# Reshaping a minibinder against ribosome-recycling factor

Our starting design was a 65-residue minibinder that laid two helices against a helical surface of its target, ribosome-recycling factor from Candidatus Saccharibacteria.

Target sequence: MLLVTPFDPSNITAISSAIRDNQSLGFNPSDDGRVVRVPVPALTEERRHQLVKQVSEKVEEARIAMRNIRQDALKDAKRMKDNKELSEDDLKRVEKEIDGLMSKMQTQIDRGV

Starting binder: MALVHRQVAEFLIRAAERPADSPVGRLIRRRFIRAGTEYVARSPLDPETRRRMQERLRRAREAAA

Computed backbone of the complex, before any changes:
Amino acid sequence: MLLVTPFDPSNITAISSAIRDNQSLGFNPSDDGRVVRVPVPALTEERRHQLVKQVSEKVEEARIAMRNIRQDALKDAKRMKDNKELSEDDLKRVEKEIDGLMSKMQTQIDRGV
Amino acid sequence: MALVHRQVAEFLIRAAERPADSPVGRLIRRRFIRAGTEYVARSPLDPETRRRMQERLRRAREAAA
Repeated sequence: MLLVTPFDPSNITAISSAIRDNQSLGFNPSDDGRVVRVPVPALTEERRHQLVKQVSEKVEEARIAMRNIRQDALKDAKRMKDNKELSEDDLKRVEKEIDGLMSKMQTQIDRGV
Repeated sequence: MALVHRQVAEFLIRAAERPADSPVGRLIRRRFIRAGTEYVARSPLDPETRRRMQERLRRAREAAA
């Protein structure tokens, strides 16, 4: 029996739903409003490794998407600066805002996993 | 796993839906609209969730035009 105790209790239902939605892993979680109980089937060692691998692959897909967004936005900002549609200070602001948004998204993904 | 894709898509769409009143804000909004549209189209989302997210992105694109 695995007990998953989130730092923020408001995440309990989302965590339980994410585990339940991935039925290919054989988990049937339940929750009581404080703790998500995850019954672990027999022969769980390979299933645990499979879960980790699948989660890692999905997280990497999200990281690739974030990197592409950053690259495209900075490219557009540089083009607009070269065309004098943005100032150099505006370009620096775009970089700062994009990096902040990417960091916020990464944090939300890490907590959701 | 659908939770991770849904979380990423929701974040992209929320960034695309934010009001923008500066050239910097409008540039950022436009990029998240494009990225959100591509991400939702390629992600393994259930059909109802995909349809709702695509409609939100369509409305954001119209508001940005």

Every structure and every shift in binding that follows was computed, not measured.

On the binder's first helix, Val8, Phe11 and Leu12 covered a hydrophobic stretch of the target that included Ile69, Leu101, Met105 and Ile109, while His5 hydrogen-bonded to the target's Glu61. The second helix ran from Val24, against the target's Val94, to Tyr39, against its Ala65. Along the way, binder Arg31 formed a salt bridge with target Asp76.

We will compare each mutant with the reference, meaning the best design up to that point. Changes are always in the binder, and the residues they touch are the target's.

## 1. A15V

Ala15, on the first helix, had no lasting contact with the target. For A15V, the prediction was an improvement on the reference, and the mutant took its place.

Valine reached Leu101, probably extending the hydrophobic interface across a small gap. Binder Arg18 also gained a salt bridge with Glu97, although His5 lost its hydrogen bond.

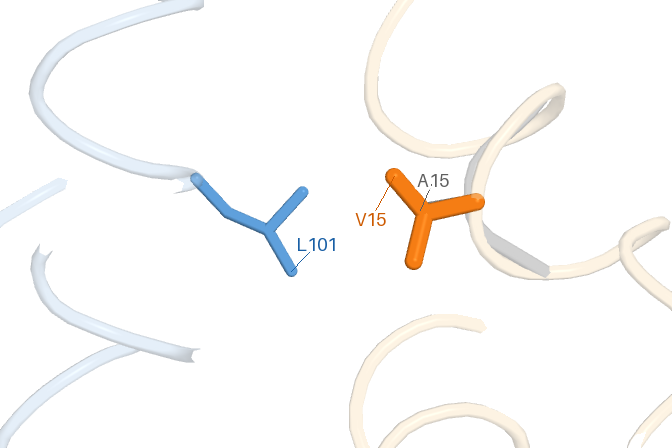
A15V beside target Leu101, with the old side chain gray, the new one orange and target residues blue. In every panel, a dashed line is a polar contact in that particular model; some don't hold up in repeat predictions, and the text doesn't count them.

## 2. F11L and I28T

Phe11 lay across Leu101, Lys104, Met105 and Gln108, and Ile28, on the second helix, touched Glu97 and Ile98. The binder with F11L and I28T was expected to bind far less avidly than the reference.

It could not be placed reliably on the target. Both changes removed hydrophobic surface from the middle of the interface, and either could have been responsible.

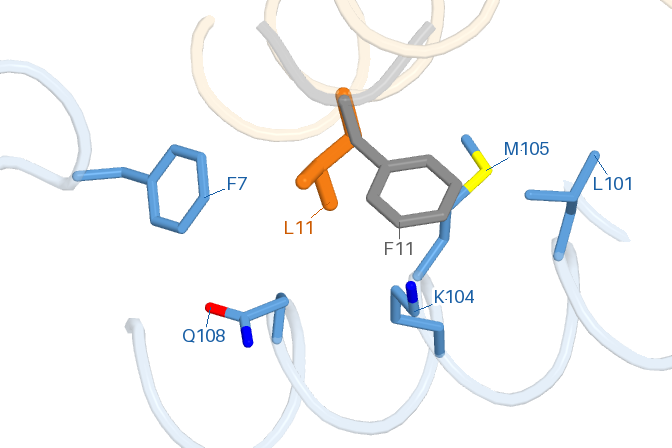
F11L with target Leu101, Lys104, Met105 and Gln108.

## 3. Q7L and F11L

Here F11L was paired with a change at Gln7, which touched Gly112 at the target's C-terminal end. Assuming both changes, the complex was predicted to be much less stable.

Again no dependable arrangement emerged. The shared change suggested that leucine could not replace the broad aromatic ring, though F11L was never tested alone.

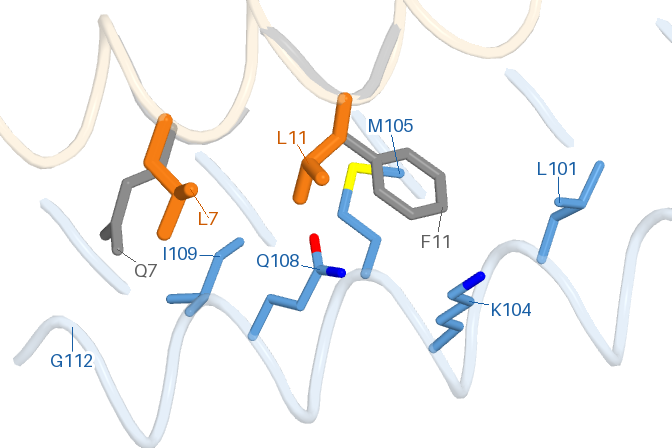
F11L and Q7L laid onto the earlier pose, near target Leu101, Met105, Gln108 and Gly112.

## 4. A2S and Q7A

Ala2, in the binder's opening loop, had no regular partner, while Gln7 rested against Gly112. Were the binder to take on A2S and Q7A, the modelled result would be a large loss of binding.

The binder sat differently, with Ala7 over at Val94 and Ser2 still free. Glutamine may have helped to hold the first helix in register.

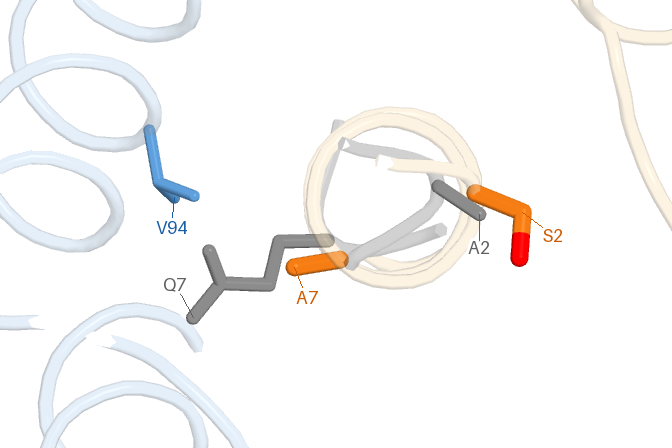
Q7A and A2S, with the old binder laid onto the new pose and target Val94 drawn.

## 5. Q7L and L27V

This mutant changed Gln7, beside Gly112, and Leu27, which reached from the second helix to Ala77 and Met80. Its predicted binding was far weaker than that of the reference.

The binder shifted, and Leu7 settled among Ala77, Met80, Leu86 and Val94, while Val27 lost touch with the target. A new leucine may have competed for the patch that the shortened side chain vacated.

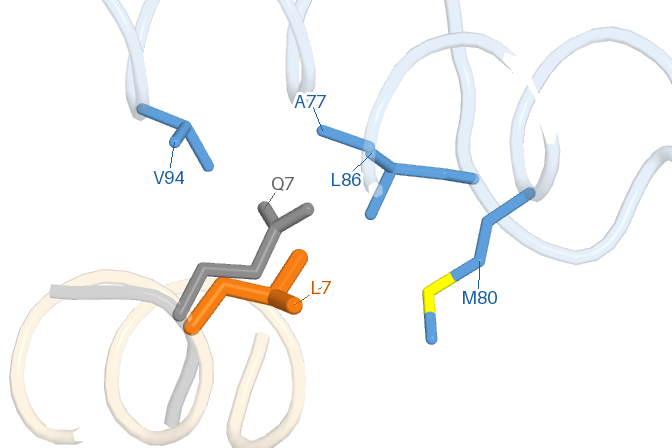
Q7L, with the old binder laid onto the new pose, among target Ala77, Met80, Leu86 and Val94.

## 6. M1D and R30N

Met1, at the binder's tip, touched Val55, and Arg30 on the second helix grazed Met80. For M1D with R30N, the prediction was a step back from the reference.

Asp1 only brushed Lys58, and Asn30 found no partner. Losing a hydrophobic contact could explain this, as could removing a positive charge near the target's acidic Asp76.

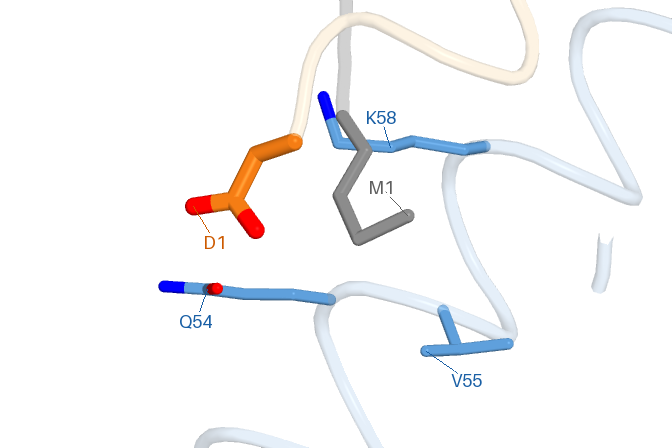
M1D near target Gln54, Val55 and Lys58.

## 7. V8F and I28R

Val8 touched Ile109, and Ile28 touched Glu97 and Ile98. The binder with V8F and I28R was expected to bind about as avidly as the reference, which we kept.

Phe8 spread over Ala62, Ala65, Met66, Met105 and Ile109, and Arg28 formed a salt bridge with Glu97. But binder Arg18 lost its own bridge to that glutamate, and Leu12 left Ile69. The gains and losses seem to have cancelled.

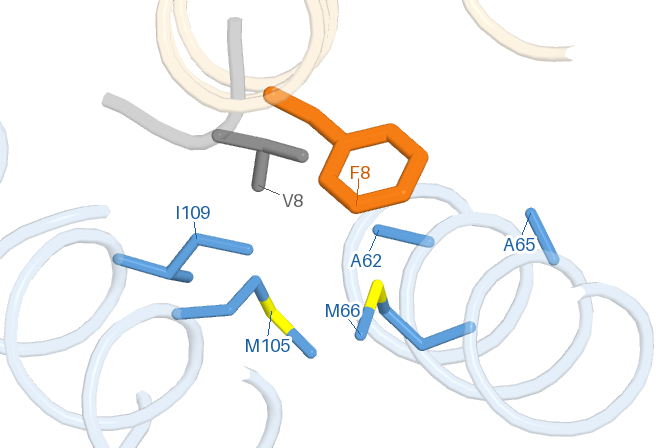
V8F among target Ala62, Ala65, Met66, Met105 and Ile109.

## 8. R31V and P44Y

Arg31 lay against Asp72 and Ala73 and bridged to Asp76, whereas Pro44, in a loop beyond the second helix, made no consistent contact. Assuming R31V and P44Y, the complex was predicted to be more stable, and this became the reference.

Val31 kept only Ala73, Tyr44 brushed Lys58, and binder His5 regained its hydrogen bond to Glu61. So that salt bridge was dispensable. A compact side chain may have let the helix settle better, but we cannot separate its effect from the tyrosine's.

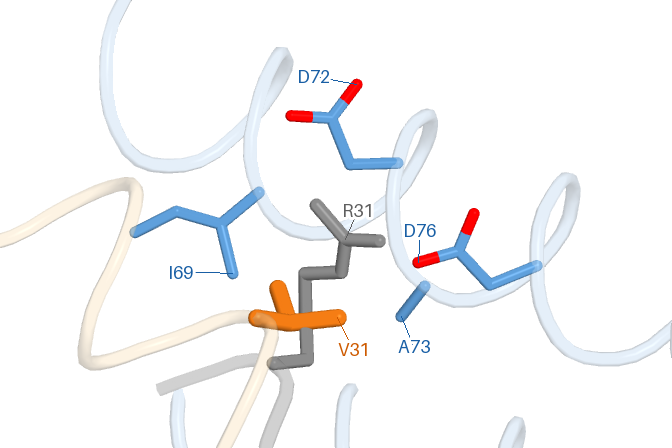
R31V facing target Ile69, Asp72, Ala73 and Asp76.

## 9. H5Y and I28Y

His5 touched Lys58 and hydrogen-bonded to Glu61, and Ile28 leaned on Glu97. Were the binder to take on H5Y and I28Y, the computed result would be a large loss of binding.

Yet Tyr5 kept the bond to Glu61, and Tyr28 added one to Glu97. Elsewhere, binder Gln7 left Gly112 and Val15 left Leu101. Perhaps the bulkier rings propped the first helix away, though the local contacts alone do not explain the drop.

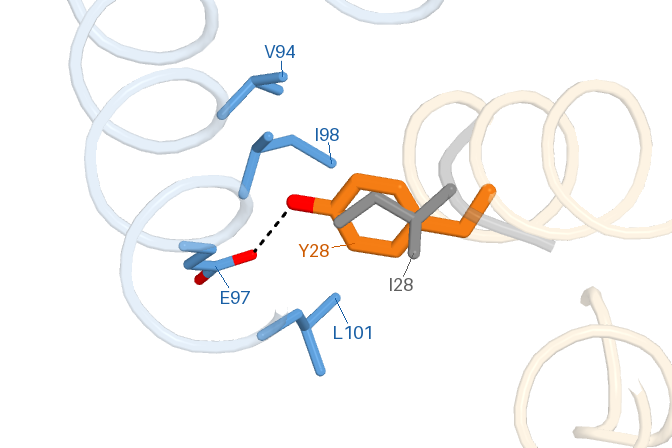
I28Y near target Val94, Glu97, Ile98 and Leu101.

## 10. V8H and L27M

Val8 sat against Met105 and Ile109, and Leu27 now nestled among Ala73, Asp76, Ala77, Met80 and Val94. With V8H and L27M, predicted binding was far weaker than that of the reference.

His8 reached Ala62 and Met66 but gave up Ile109, and Met27 lost both alanines. A polar ring in hydrophobic surroundings and a looser fit at position 27 were both plausible costs.

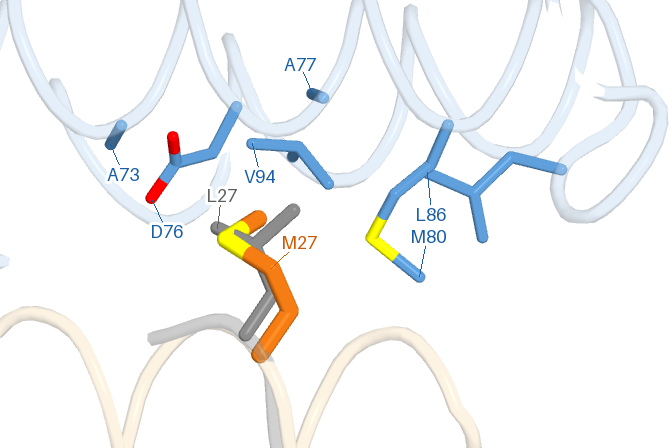
L27M among target Ala73, Asp76, Ala77, Met80 and Val94.

## 11. L27D and R30K

Leu27 occupied that same largely hydrophobic patch, and Arg30 skimmed Asp76 and Met80. For L27D with R30K, the prediction was a steep fall from the reference.

No trustworthy placement was found. Arginine to lysine preserves the charge, so aspartate was the likelier cause: it would bury a negative charge right beside the target's Asp76.

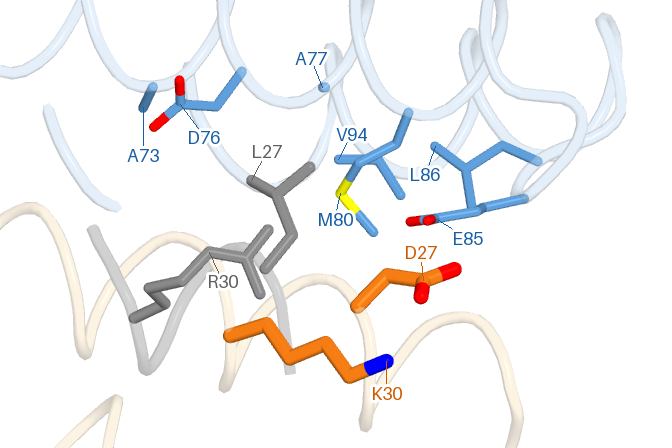
L27D and R30K near target Asp76, Ala77, Met80 and Val94.

## 12. A2S and L12M

Ala2 still had no partner, and Leu12, on the first helix, touched Ile69 and Met105. The binder with A2S and L12M was expected to bind more avidly than the reference, and it replaced it.

Ser2 brushed Lys58, while Met12 kept Ile69 and let go of Met105. Methionine's flexibility may have eased the fit, but these contacts offer no clear explanation.

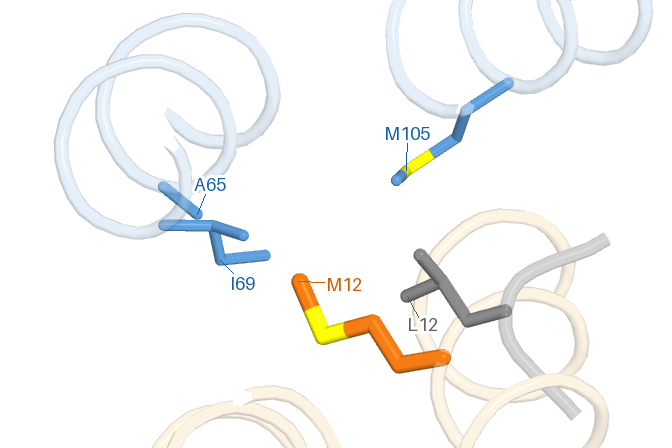
L12M near target Ala65, Ile69 and Met105.

## 13. Q7I and V31L

By now Gln7 touched Gly112 and hydrogen-bonded to the backbone of Val113, and Val31 met Ile69 and Ala73. Assuming Q7I and V31L, the complex was predicted to be much less stable.

Its arrangement could not be determined with confidence. Isoleucine cannot make that side-chain hydrogen bond, and leucine may have crowded the approach to Ala73.

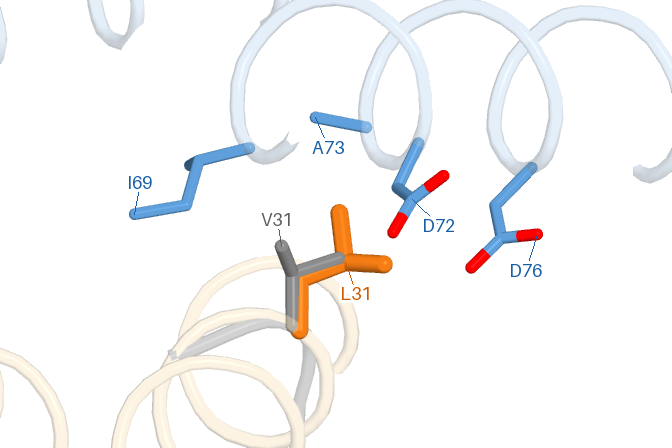
V31L laid onto the earlier pose, facing target Ile69, Asp72, Ala73 and Asp76.

## 14. V8Y and Y39L

Val8 touched Met105 and Ile109, and Tyr39, late in the second helix, covered Ala65. Were the binder to take on V8Y and Y39L, the modelled result would be a large loss of binding.

Tyr8 added Ala62 and Met66, but Leu39 no longer reached the target. Since phenylalanine had been tolerated at position 8, ring size alone seemed an unlikely cause. The extra hydroxyl or the uncovered Ala65 may have mattered more.

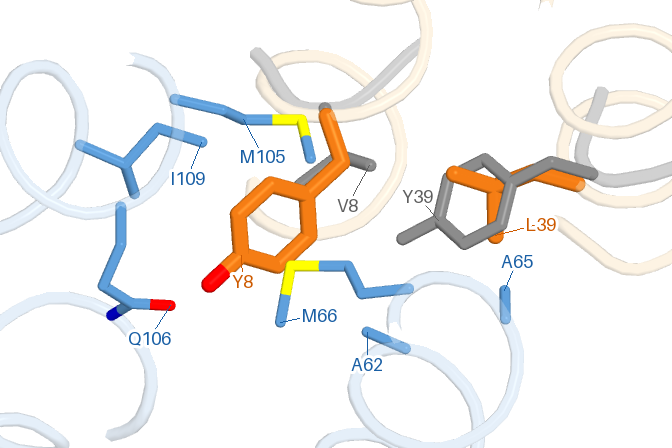
V8Y and Y39L, with the old binder laid onto the new pose, near target Ala62, Ala65, Met66, Met105 and Ile109.

## 15. V8D and F32L

This mutant changed Val8, against Met105 and Ile109, and Phe32, which spanned Ile69, Leu101 and Met102. Its predicted binding was far weaker than that of the reference.

The binder slid, leaving Asp8 against Gln108 and Leu32 with only Leu101, and binder His5 lost Glu61. A charge in a hydrophobic site and a missing central ring could each have unseated it.

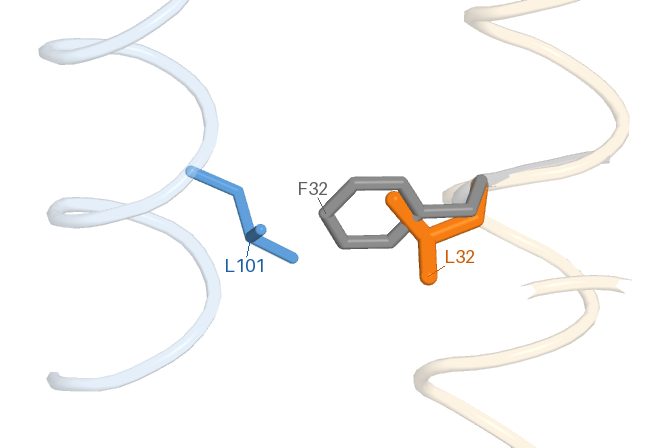
F32L beside target Leu101, with the old binder laid onto the new pose.

## 16. V31A and A35G

Val31 touched Ile69 and Ala73, and Ala35, a turn further along, also touched Ile69. For V31A with A35G, the prediction was an improvement on the reference, and both changes were kept.

Ala31 retained Ala73, and Gly35 only skimmed Ile69. Meanwhile binder Val8 reached Ala62, and both Met12 and Phe32 reached Met66. Glycine usually costs a helix some stability, but trimming this face probably let the neighbouring side chains sit deeper.

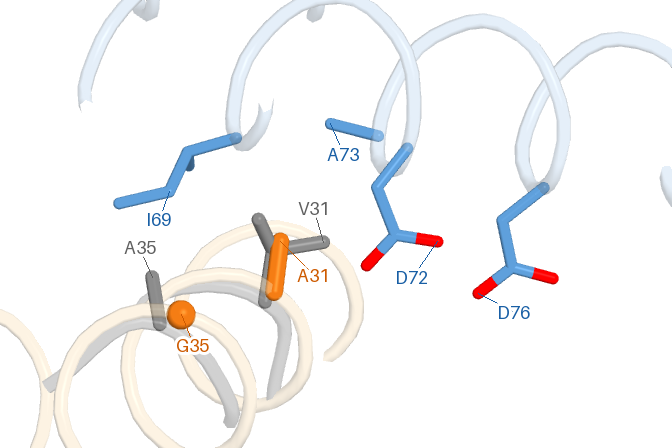
V31A and A35G facing target Ile69, Asp72, Ala73 and Asp76.

## 17. Q7I and M12L

Gln7 hydrogen-bonded to the backbone of Val113, and Met12 lay against Met66 and Ile69. The binder with Q7I and M12L was expected to bind less avidly than the reference, so it was set aside.

Ile7 touched Gln108, Ile109 and Gly112 but made no hydrogen bond, and Leu12 kept only Ile69. Either the missing bond or the lost reach to Met66 could account for the decline.

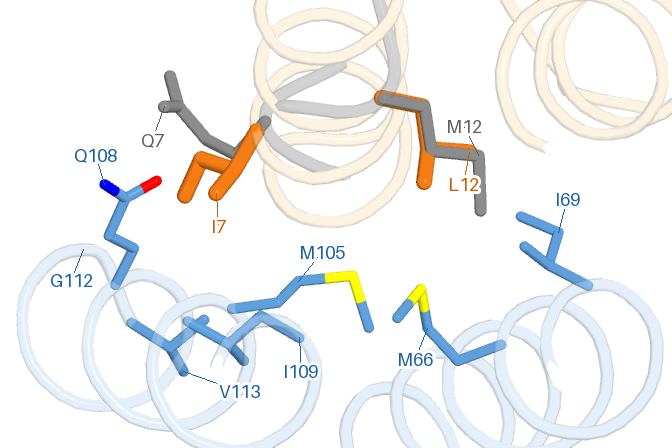
Q7I and M12L near target Met66, Ile69, Ile109, Gly112 and Val113.

## What this target wants

The best design was mutant 16, carrying A2S, L12M, A15V, R31A, A35G and P44Y. It was predicted to bind far better than the starting design, with a confidently modelled interface.

Final binder: MSLVHRQVAEFMIRVAERPADSPVGRLIRRAFIRGGTEYVARSYLDPETRRRMQERLRRAREAAA

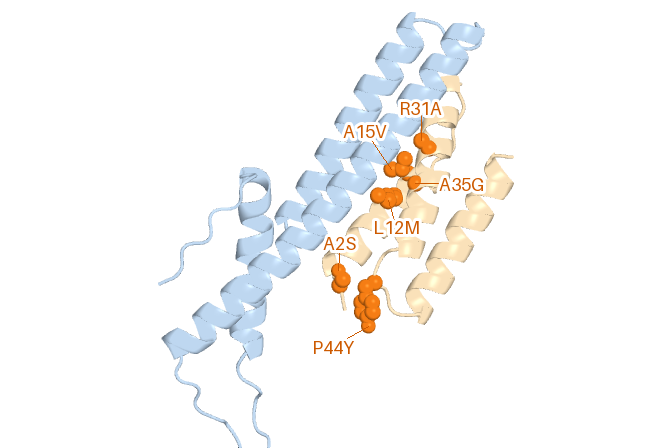
The final complex, with the target pale blue, the binder pale orange and side chains that differ from the start as orange spheres.

Most changes came in pairs, so most lessons about single positions are inferences. The predictions favor a hydrophobic core, with binder Phe11 over target Leu101 and Met105, and Phe32 over Met66, Ile69 and Leu101. Around these, they favor a nonpolar residue at position 8, methionine at 12, valine at 15, isoleucine at 28 and tyrosine at 39. Leu27 suited the patch around target Ala77, Met80 and Val94, and every mutant that replaced it fared far worse.

Opposite the target's Ile69 and Ala73, the predictions favor small side chains at binder positions 31 and 35. Polar groups fit best at the rim, where His5 bonded to target Glu61 and Gln7 to the backbone of Val113; no mutant lacking that glutamine matched its reference. Binder Arg18, Arg30 and Arg34 paired with target Glu97, Asp76 and Asp72, respectively.

The predictions argue against shrinking the central aromatic rings, putting polar or charged groups at position 8, placing an acid at 27, or crowding position 31. On this surface, a close fit between the helices appeared to count for more than extra bulk or another hydrogen bond.